# Reading a nanobody interface, variant by variant

The starting design is a nanobody (VHH) that sits against a largely helical surface of an aminoglycoside phosphotransferase domain-containing protein from Penicillium. All structures and outcomes here are computational predictions, not assay results.

Target sequence: MTKFSSIAENLPDESVREMNFLDSSFFKEPSKSLPTPAQVRALSTDIHANPQPQPVVFEECEVFVKFGPYVTVAEAQCLWMIKRTFGNEIPVPEIFGWRVDEENYVFLYMELIQGQTLQDGWNELDS

Starting nanobody: QVQLQESGGGLVQPGGSLRLSCAASGSVSGPNIMGWYRQAPGKQREPVAISIRGDITKYAEPVKGRFTISRDNAQNKVYLQMNSLKPEDTAVYYCWLFEFDTLRGSWGQGTQVTVSS

Modelled complex:
């Protein structure tokens, strides 16, 4: 059985506005909930003033949140597929879910990867 | 921000061939994945083929043996050679890029492929 073909047939439904990947490591504890879009935006610059905000880190629950008007659910689908296909062979973060808020901005919730910057950390992993 | 531009789509007869190209504009540095997804009318977007660093390729089951993904790293392009085309291959084909350095996924605008008599 090829992992890619099986995973490709079951991509997460992009029309869902509140996605939780219940089989991900974050939801091993069923009482956990992802930070809300409002909580994320409260820790960041106003999207309307800066449409490419820096990602927000919630260290207590170890979640990294990428969001903004140019972020898409398709990015989450791709991370999901890569992780299920390749596991730890490719150093991508595990995706936990997504939210689409009332202004249709997308929030991607993923594993917090330890590193100096995302770019520096991933450059080192490639070697 | 990287921008992706697909080309090479069109109308082709069943059994025919097309070669899709995707060029990345902007700076693409470091390890990345490029690939192709497609969306037929009334269906969800589905993966077609992925090239990881140019040395690992994966294909969706319906296209195995008919489609070949390849890369030109010097020009930052990815190609999809599509042979033995069938009407069910009719879709908008999207190029996709994931950059490990920034954890960014990018989609192209899509190119229409229509397989019809």
């Amino acid at each position: 059985m090829t992992k890619f073909s099986s995973i490709a047939e079951n991509l997460p439904d992009e029309s869902v506005r509140e996605m939780n990947f219940l089989d991900s490591s974050f939801f091993k504890e069923p009482s956990k909930s992802l930070p809300t879009p409002a909580q994320v935006r409260a820790l960041s610059t106003d999207i309307h003033a800066n449409p490419q905000p820096q990602p927000v880190v919630f260290e207590e629950c170890e979640v990294f949140v990428k969001f903004g008007p140019y972020v898409t659910v398709a990015e989450a689908q791709c991370l999901w597929m890569i992780k299920r296909t390749f596991g730890n062979e490719i150093p991508v973060p595990e995706i936990f879910g997504w939210r689409v808020d009332e202004e249709n901005y997308v929030f991607l919730y993923m594993e917090l990867i330890q590193g100096q910057t995302l770019q520096d950390g991933w450059n080192e992993l490639d070697s | 921000q990287v921008q992706l531009q697909e080309s090479g789509g069109g109308l082709v007869q069943p059994g025919g061939s097309l070669r899709l190209s995707c060029a990345a504009s902007g700076s693409v540095s470091g390890p990345n994945i490029m690939g192709w997804y497609r969306q037929a009318p009334g269906k969800q977007r589905e993966p077609v083929a992925i090239s990881i660093r140019g040395d690992i390729t994966k294909y969706a089951e319906p296209v195995k043996g008919r489609f070949t993904i390849s890369r030109d790293n010097a020009q930052n392009k990815v190609y999809l050679q599509m042979n033995s085309l069938k009407p069910e291959d009719t879709a908008v084909y999207y190029c996709w890029l994931f950059e490990f350095d920034t954890l960014r996924g990018s989609w192209g605008q899509g190119t229409q492929v229509t397989v019809s008599s």

Numbering is sequential along each chain, not by an antibody scheme. In CDR3, Trp96, Phe98 and Phe100 cover a hydrophobic patch that includes target Cys78, Leu79, Ile82, Val92 and Trp122, while Leu103 makes a backbone hydrogen bond to target Lys66. Framework Tyr37 and Pro47 rest on target Met81, and CDR2's Lys58 lies against target Phe86.

Each variant mutates the baseline, the best nanobody so far, and is compared with it.

## 1. What does Lys58Ile do?

Result: It ranks worse, and the baseline stays. Lys58 lies against target Phe86, whereas the variant cannot be placed reliably. Lysine's long, flexible chain may suit this spot better than a branched one.

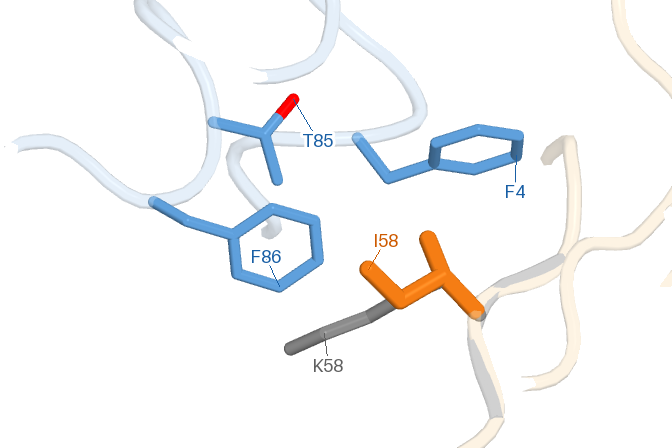
Lys58Ile is overlaid on the earlier pose near target Phe4, Thr85 and Phe86, with the old side chain gray, the new one orange and target residues blue. The close-ups each come from a single predicted structure, whose polar contacts are dashed; the discussion ignores those that don't recur across predictions.

## 2. How does Ile52Trp fare?

Result: Computed binding goes down, so Ile52 remains. This CDR2 residue only grazes target Ile90, and with tryptophan no dependable pose emerges. The large indole ring may be hard to accommodate.

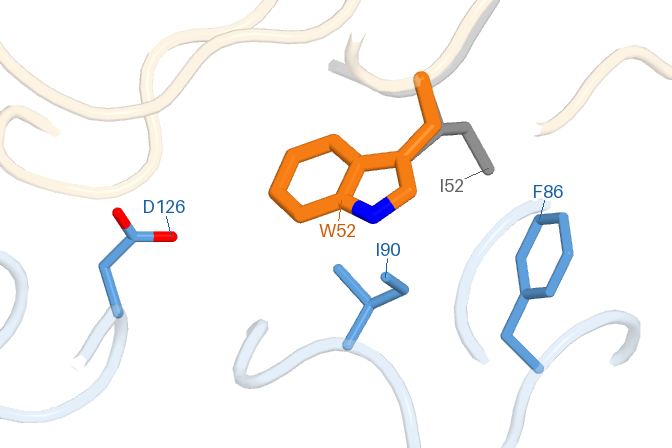
Ile52Trp is overlaid on the earlier pose near target Phe86, Ile90 and Asp126.

## 3. What follows from Asp101Arg?

Result: The modelled interface improves, making this the baseline. In CDR3, Asp101 brushes target Gln119, while arginine finds no lasting partner and the nanobody shifts. The charge reversal could matter, but the contacts do not explain the gain.

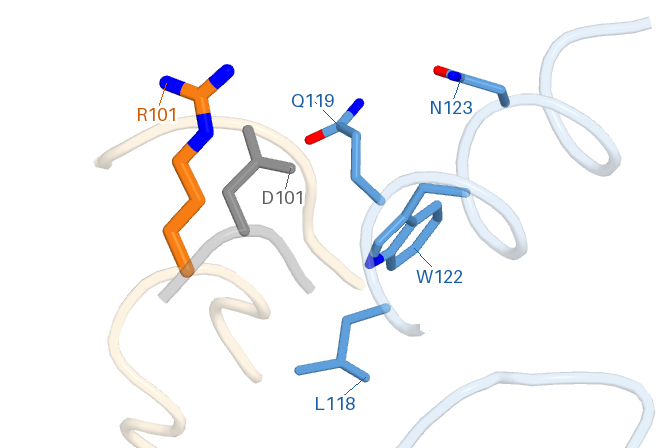
Asp101Arg is shown with target Leu118, Gln119, Trp122 and Asn123.

## 4. How does Pro31Leu + Trp96Val compare?

Result: The pair ranks better and is carried forward. In CDR1, Pro31 rests on target Trp122, whereas leucine just skims it and Gln119. Trp96 presses on target Ile82, while valine only brushes it and Cys78.

Elsewhere, binder Phe100 leaves target Ile90 and Val92, but binder Ile33 gains Trp122, and framework Gln44 and Arg45 reach target Ala8 and Glu9, the latter through a backbone hydrogen bond. The benefit may lie in these new contacts, and neither mutation can be credited alone.

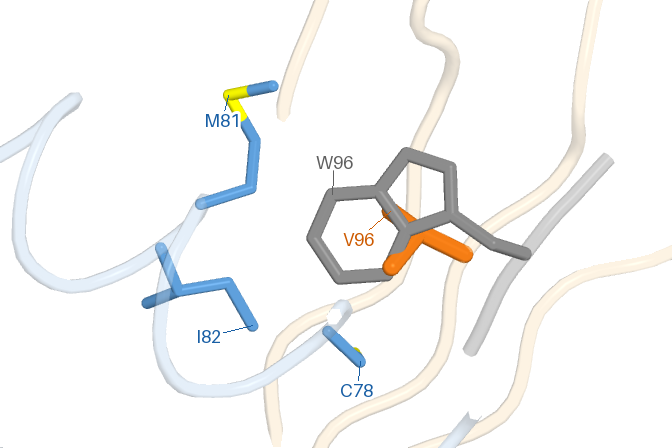
Trp96Val is shown with target Cys78, Met81 and Ile82.

## 5. What happens with Phe100Leu?

Result: Computed binding goes up, and Leu100 joins the baseline. Phenylalanine touches target Leu118, Gln119 and Trp122; leucine keeps Leu118 and Trp122. Binder Leu31 now settles on Gln119, and Ile33 trades target Ile90 for Phe86. A smaller hydrophobic side chain may give neighbouring residues room to fit.

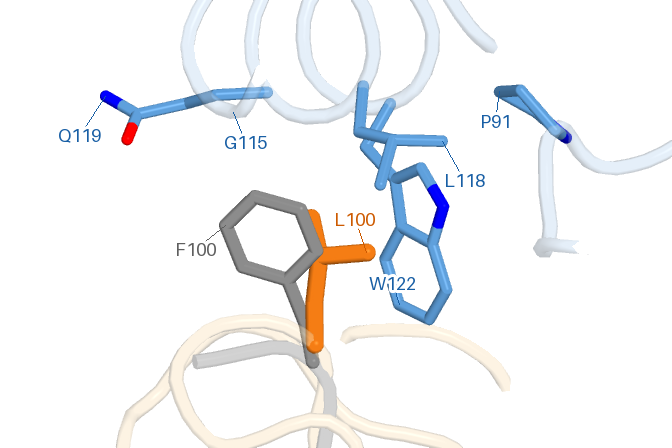
Phe100Leu is shown with target Leu118, Gln119 and Trp122.

## 6. What is the effect of Ile52Ser?

Result: The modelled interface deteriorates sharply, and the mutation is dropped. In this baseline, Ile52 nestles against target Phe86 and Ile90. Serine holds neither, probably because it is too short and polar for these greasy partners. Binder Arg45 also loses its backbone bond to target Glu9.

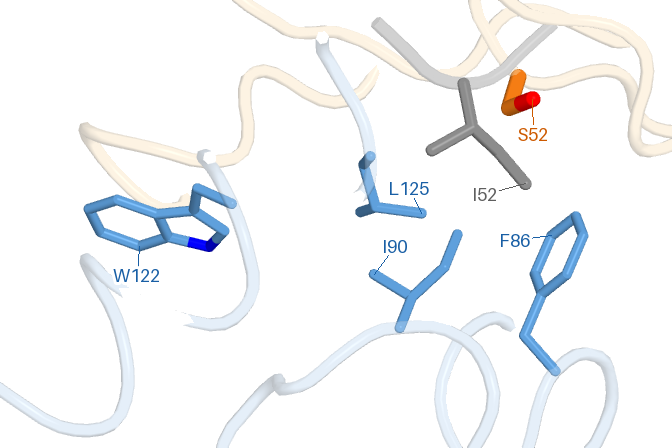
Ile52Ser is shown with target Phe86, Ile90, Trp122 and Leu125.

## 7. Where does Leu31Pro + Ile52Ala lead?

Result: It ranks worse, leaving the baseline unchanged. Proline keeps leucine's contact with target Trp122 but loses Gln119, and alanine keeps target Ile90 but loses Phe86. The pose moves as well. Reduced packing is a plausible cause, though the two effects cannot be separated.

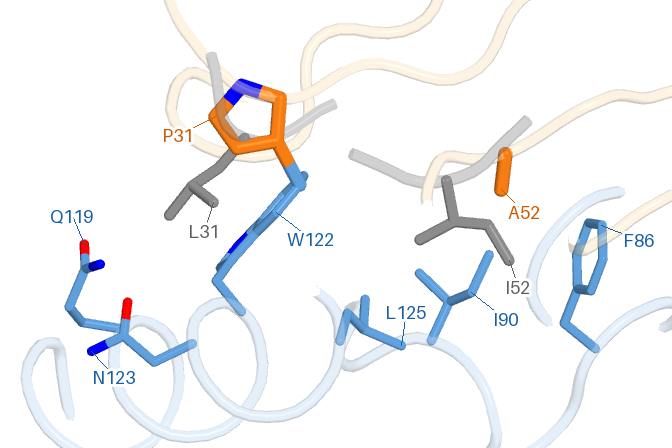
Leu31Pro + Ile52Ala is shown with target Phe86, Ile90, Gln119 and Trp122.

## 8. What does Gly105Leu do?

Result: Computed binding goes up substantially, giving a new baseline. The CDR3 glycine scarcely reaches target Glu75 and Cys78. Leucine lies against both and Ala74, and its backbone hydrogen-bonds to Glu75. It probably covers helix surface that glycine leaves bare.

The nanobody also repositions, bringing framework Pro47 onto target Ala8, Leu11 and Met81, while binder Leu31 leaves target Gln119.

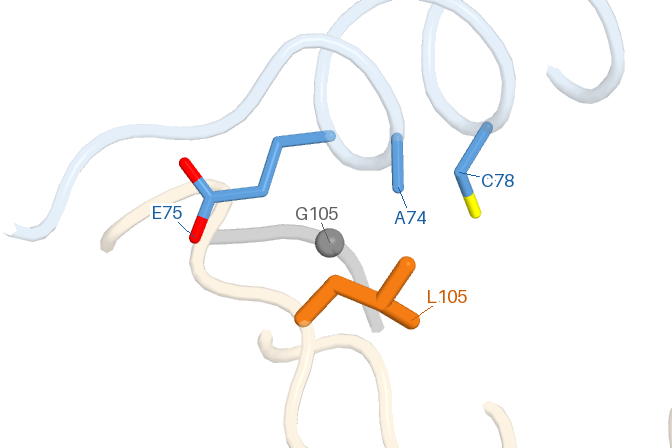
Gly105Leu is shown with target Ala74, Glu75 and Cys78.

## 9. How does Phe98Val fare?

Result: It ranks far worse, so Phe98 stays. The CDR3 ring spans target Cys78 and Leu79, while valine contacts Cys78 and Met81. The pose shifts, and binder Pro47 loses target Leu11 and Met81. Valine is likely too small to hold the same position on the helix.

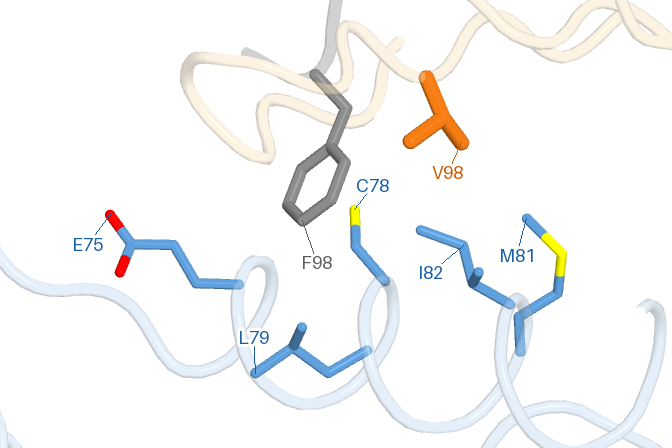
Phe98Val is shown with target Cys78, Leu79 and Met81.

## 10. What follows from Ile50Val?

Result: The modelled interface deteriorates, and the baseline holds. In CDR2, Ile50 bridges target Phe4 and Phe86. Valine, one carbon smaller, reaches only Phe86, and in the altered pose binder Ile52 loses that ring. Isoleucine's shape seems to help tie the two target helices to the nanobody.

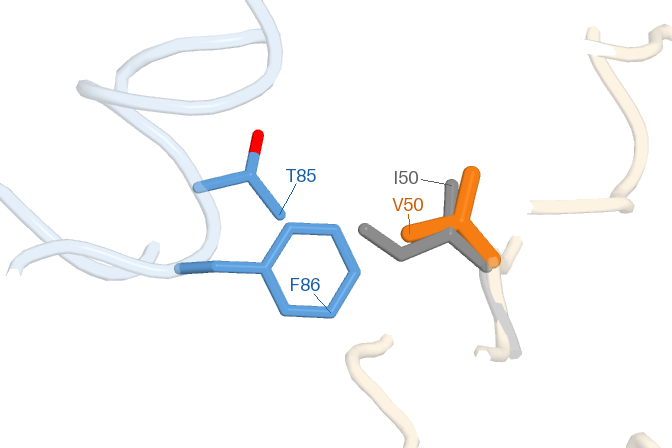
Ile50Val is shown near target Thr85 and Phe86, with the old binder overlaid on the new pose.

## 11. What happens with Leu105Arg?

Result: Computed binding goes down steeply, and leucine is retained. Leu105 covers target Ala74, Glu75 and Cys78, but the arginine variant has no trustworthy placement. Although Glu75 offers an opposite charge, this site appears to favor hydrophobic packing.

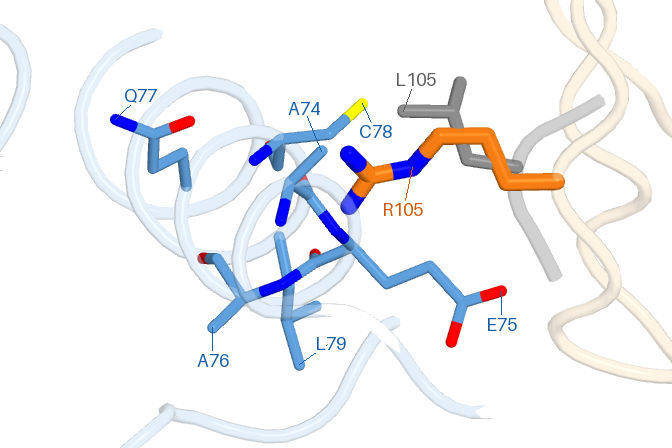
Leu105Arg is overlaid on the earlier pose near target Ala74, Glu75 and Cys78.

## 12. How does Lys58Leu + Phe98Trp compare?

Result: This variant ranks much worse and is set aside. In the baseline, Lys58 contacts target Phe4 and Phe86, and Phe98 contacts target Cys78 and Leu79. With both replaced, the pose is uncertain. Losing lysine's reach, crowding the helix with tryptophan, or both could be responsible.

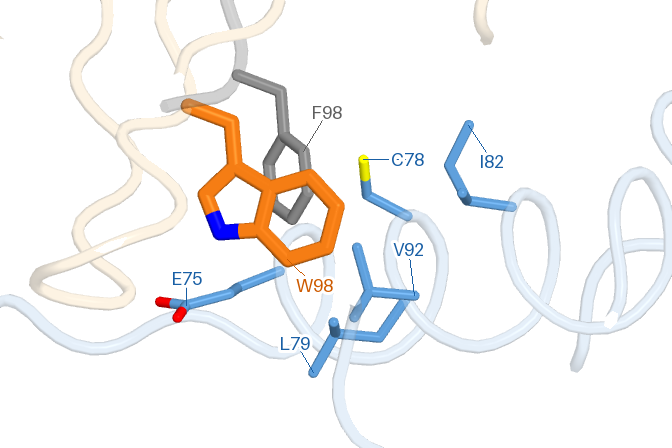
Phe98Trp is shown with target Cys78, Leu79, Ile82 and Val92.

## 13. What does Leu31Pro + Ile52Ala do on this baseline?

Result: The modelled interface deteriorates greatly, and neither mutation is kept. Leu31 now rests on target Leu125 and Asp126, where proline makes no stable contact. Alanine retains target Phe86 but gives up Ile90. As the pose shifts, binder Ile50 and Lys58 both lose target Phe4. The penalty exceeds that in variant 7, perhaps because the pair disturbs a different arrangement.

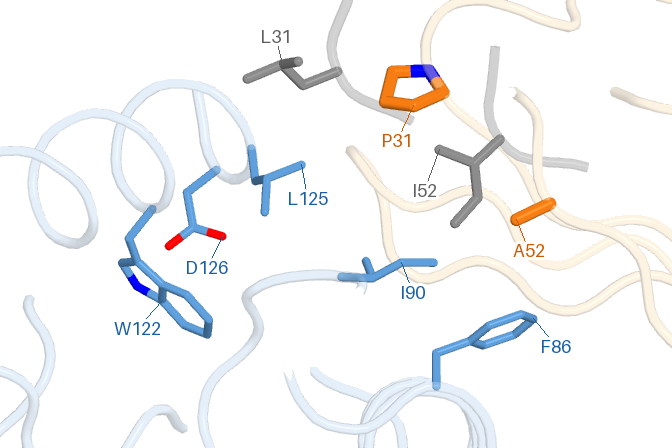
Leu31Pro + Ile52Ala is shown with target Phe86, Ile90, Leu125 and Asp126.

## 14. What is the effect of Tyr59His + Leu100Phe?

Result: Computed binding goes down markedly, so the baseline stands. In CDR2, Tyr59 makes a backbone hydrogen bond to target Ser5, while histidine merely grazes Phe4 and Ser5. Phenylalanine adds target Ile82, Val92 and Trp122 to leucine's Ile90 contact, but binder Leu103 loses target Leu79.

Broader contact at one position does not guarantee a better design. The outcome fits the preference for leucine in variant 5, though the lost hydrogen bond may also contribute.

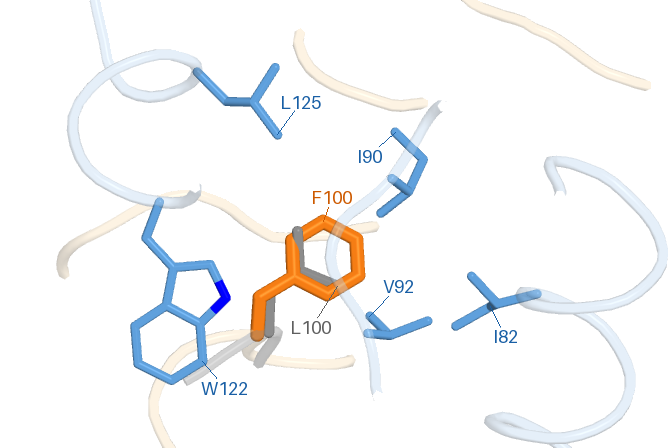
Leu100Phe is shown with target Ile82, Ile90, Val92 and Trp122.

## 15. How does Ile50Leu fare?

Result: It ranks far worse, and Ile50 stays. Leucine keeps target Phe86 but exchanges Phe4 for Met81. The nanobody moves, with Pro47 losing target Leu11 and Met81, and Ile52 losing Phe86. Since the two side chains are isomers, branching rather than size probably matters here.

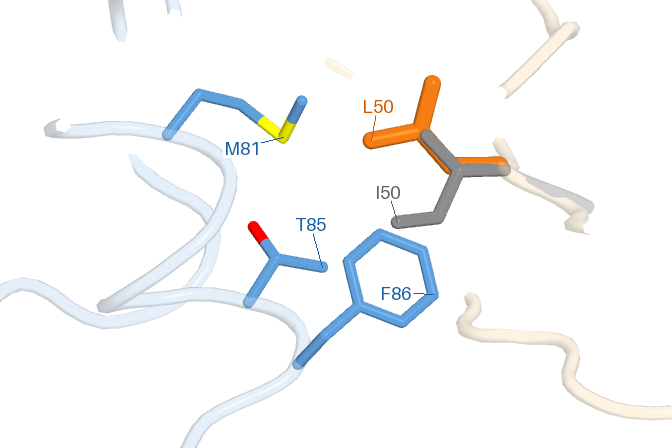
Ile50Leu is shown near target Met81, Thr85 and Phe86, with the old binder overlaid on the new pose.

## What does this target want from a binder?

The best design is variant 8, carrying Pro31Leu + Trp96Val + Phe100Leu + Asp101Arg + Gly105Leu. It ranks far better than the start, and its interface is predicted with confidence.

Final nanobody: QVQLQESGGGLVQPGGSLRLSCAASGSVSGLNIMGWYRQAPGKQREPVAISIRGDITKYAEPVKGRFTISRDNAQNKVYLQMNSLKPEDTAVYYCVLFELRTLRLSWGQGTQVTVSS

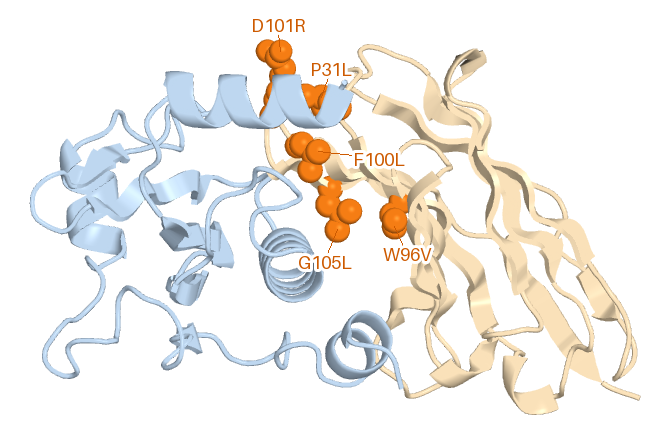
The final complex shows the target in pale blue and the binder in pale orange, with side chains that differ from the start as orange spheres.

The predictions favor closely fitted hydrophobic side chains. In CDR3, that means Leu105 against target Ala74, Glu75 and Cys78, Phe98 over Cys78 and Leu79, and Leu100 on Ile90. Arginine is preferred to aspartate at binder position 101 and ends up against target Trp122. Leu31 and Val96 are supported only as a pair.

In CDR2, the predictions favor isoleucine at 50 and 52 and the long Lys58, together covering target Phe4, Phe86 and Ile90. Framework Pro47 adds packing on target Ala8, Leu11 and Met81. Hydrogen bonds complete the modelled interface: binder Tyr59, Glu61 and Lys64 to target Ser5, and the backbone of binder Thr102 and Leu103 to target Lys66.

The predictions argue against glycine or arginine at binder position 105, valine at 98, serine or tryptophan at 52, and isoleucine at 58. At position 50, they disfavor even the close substitutes valine and leucine.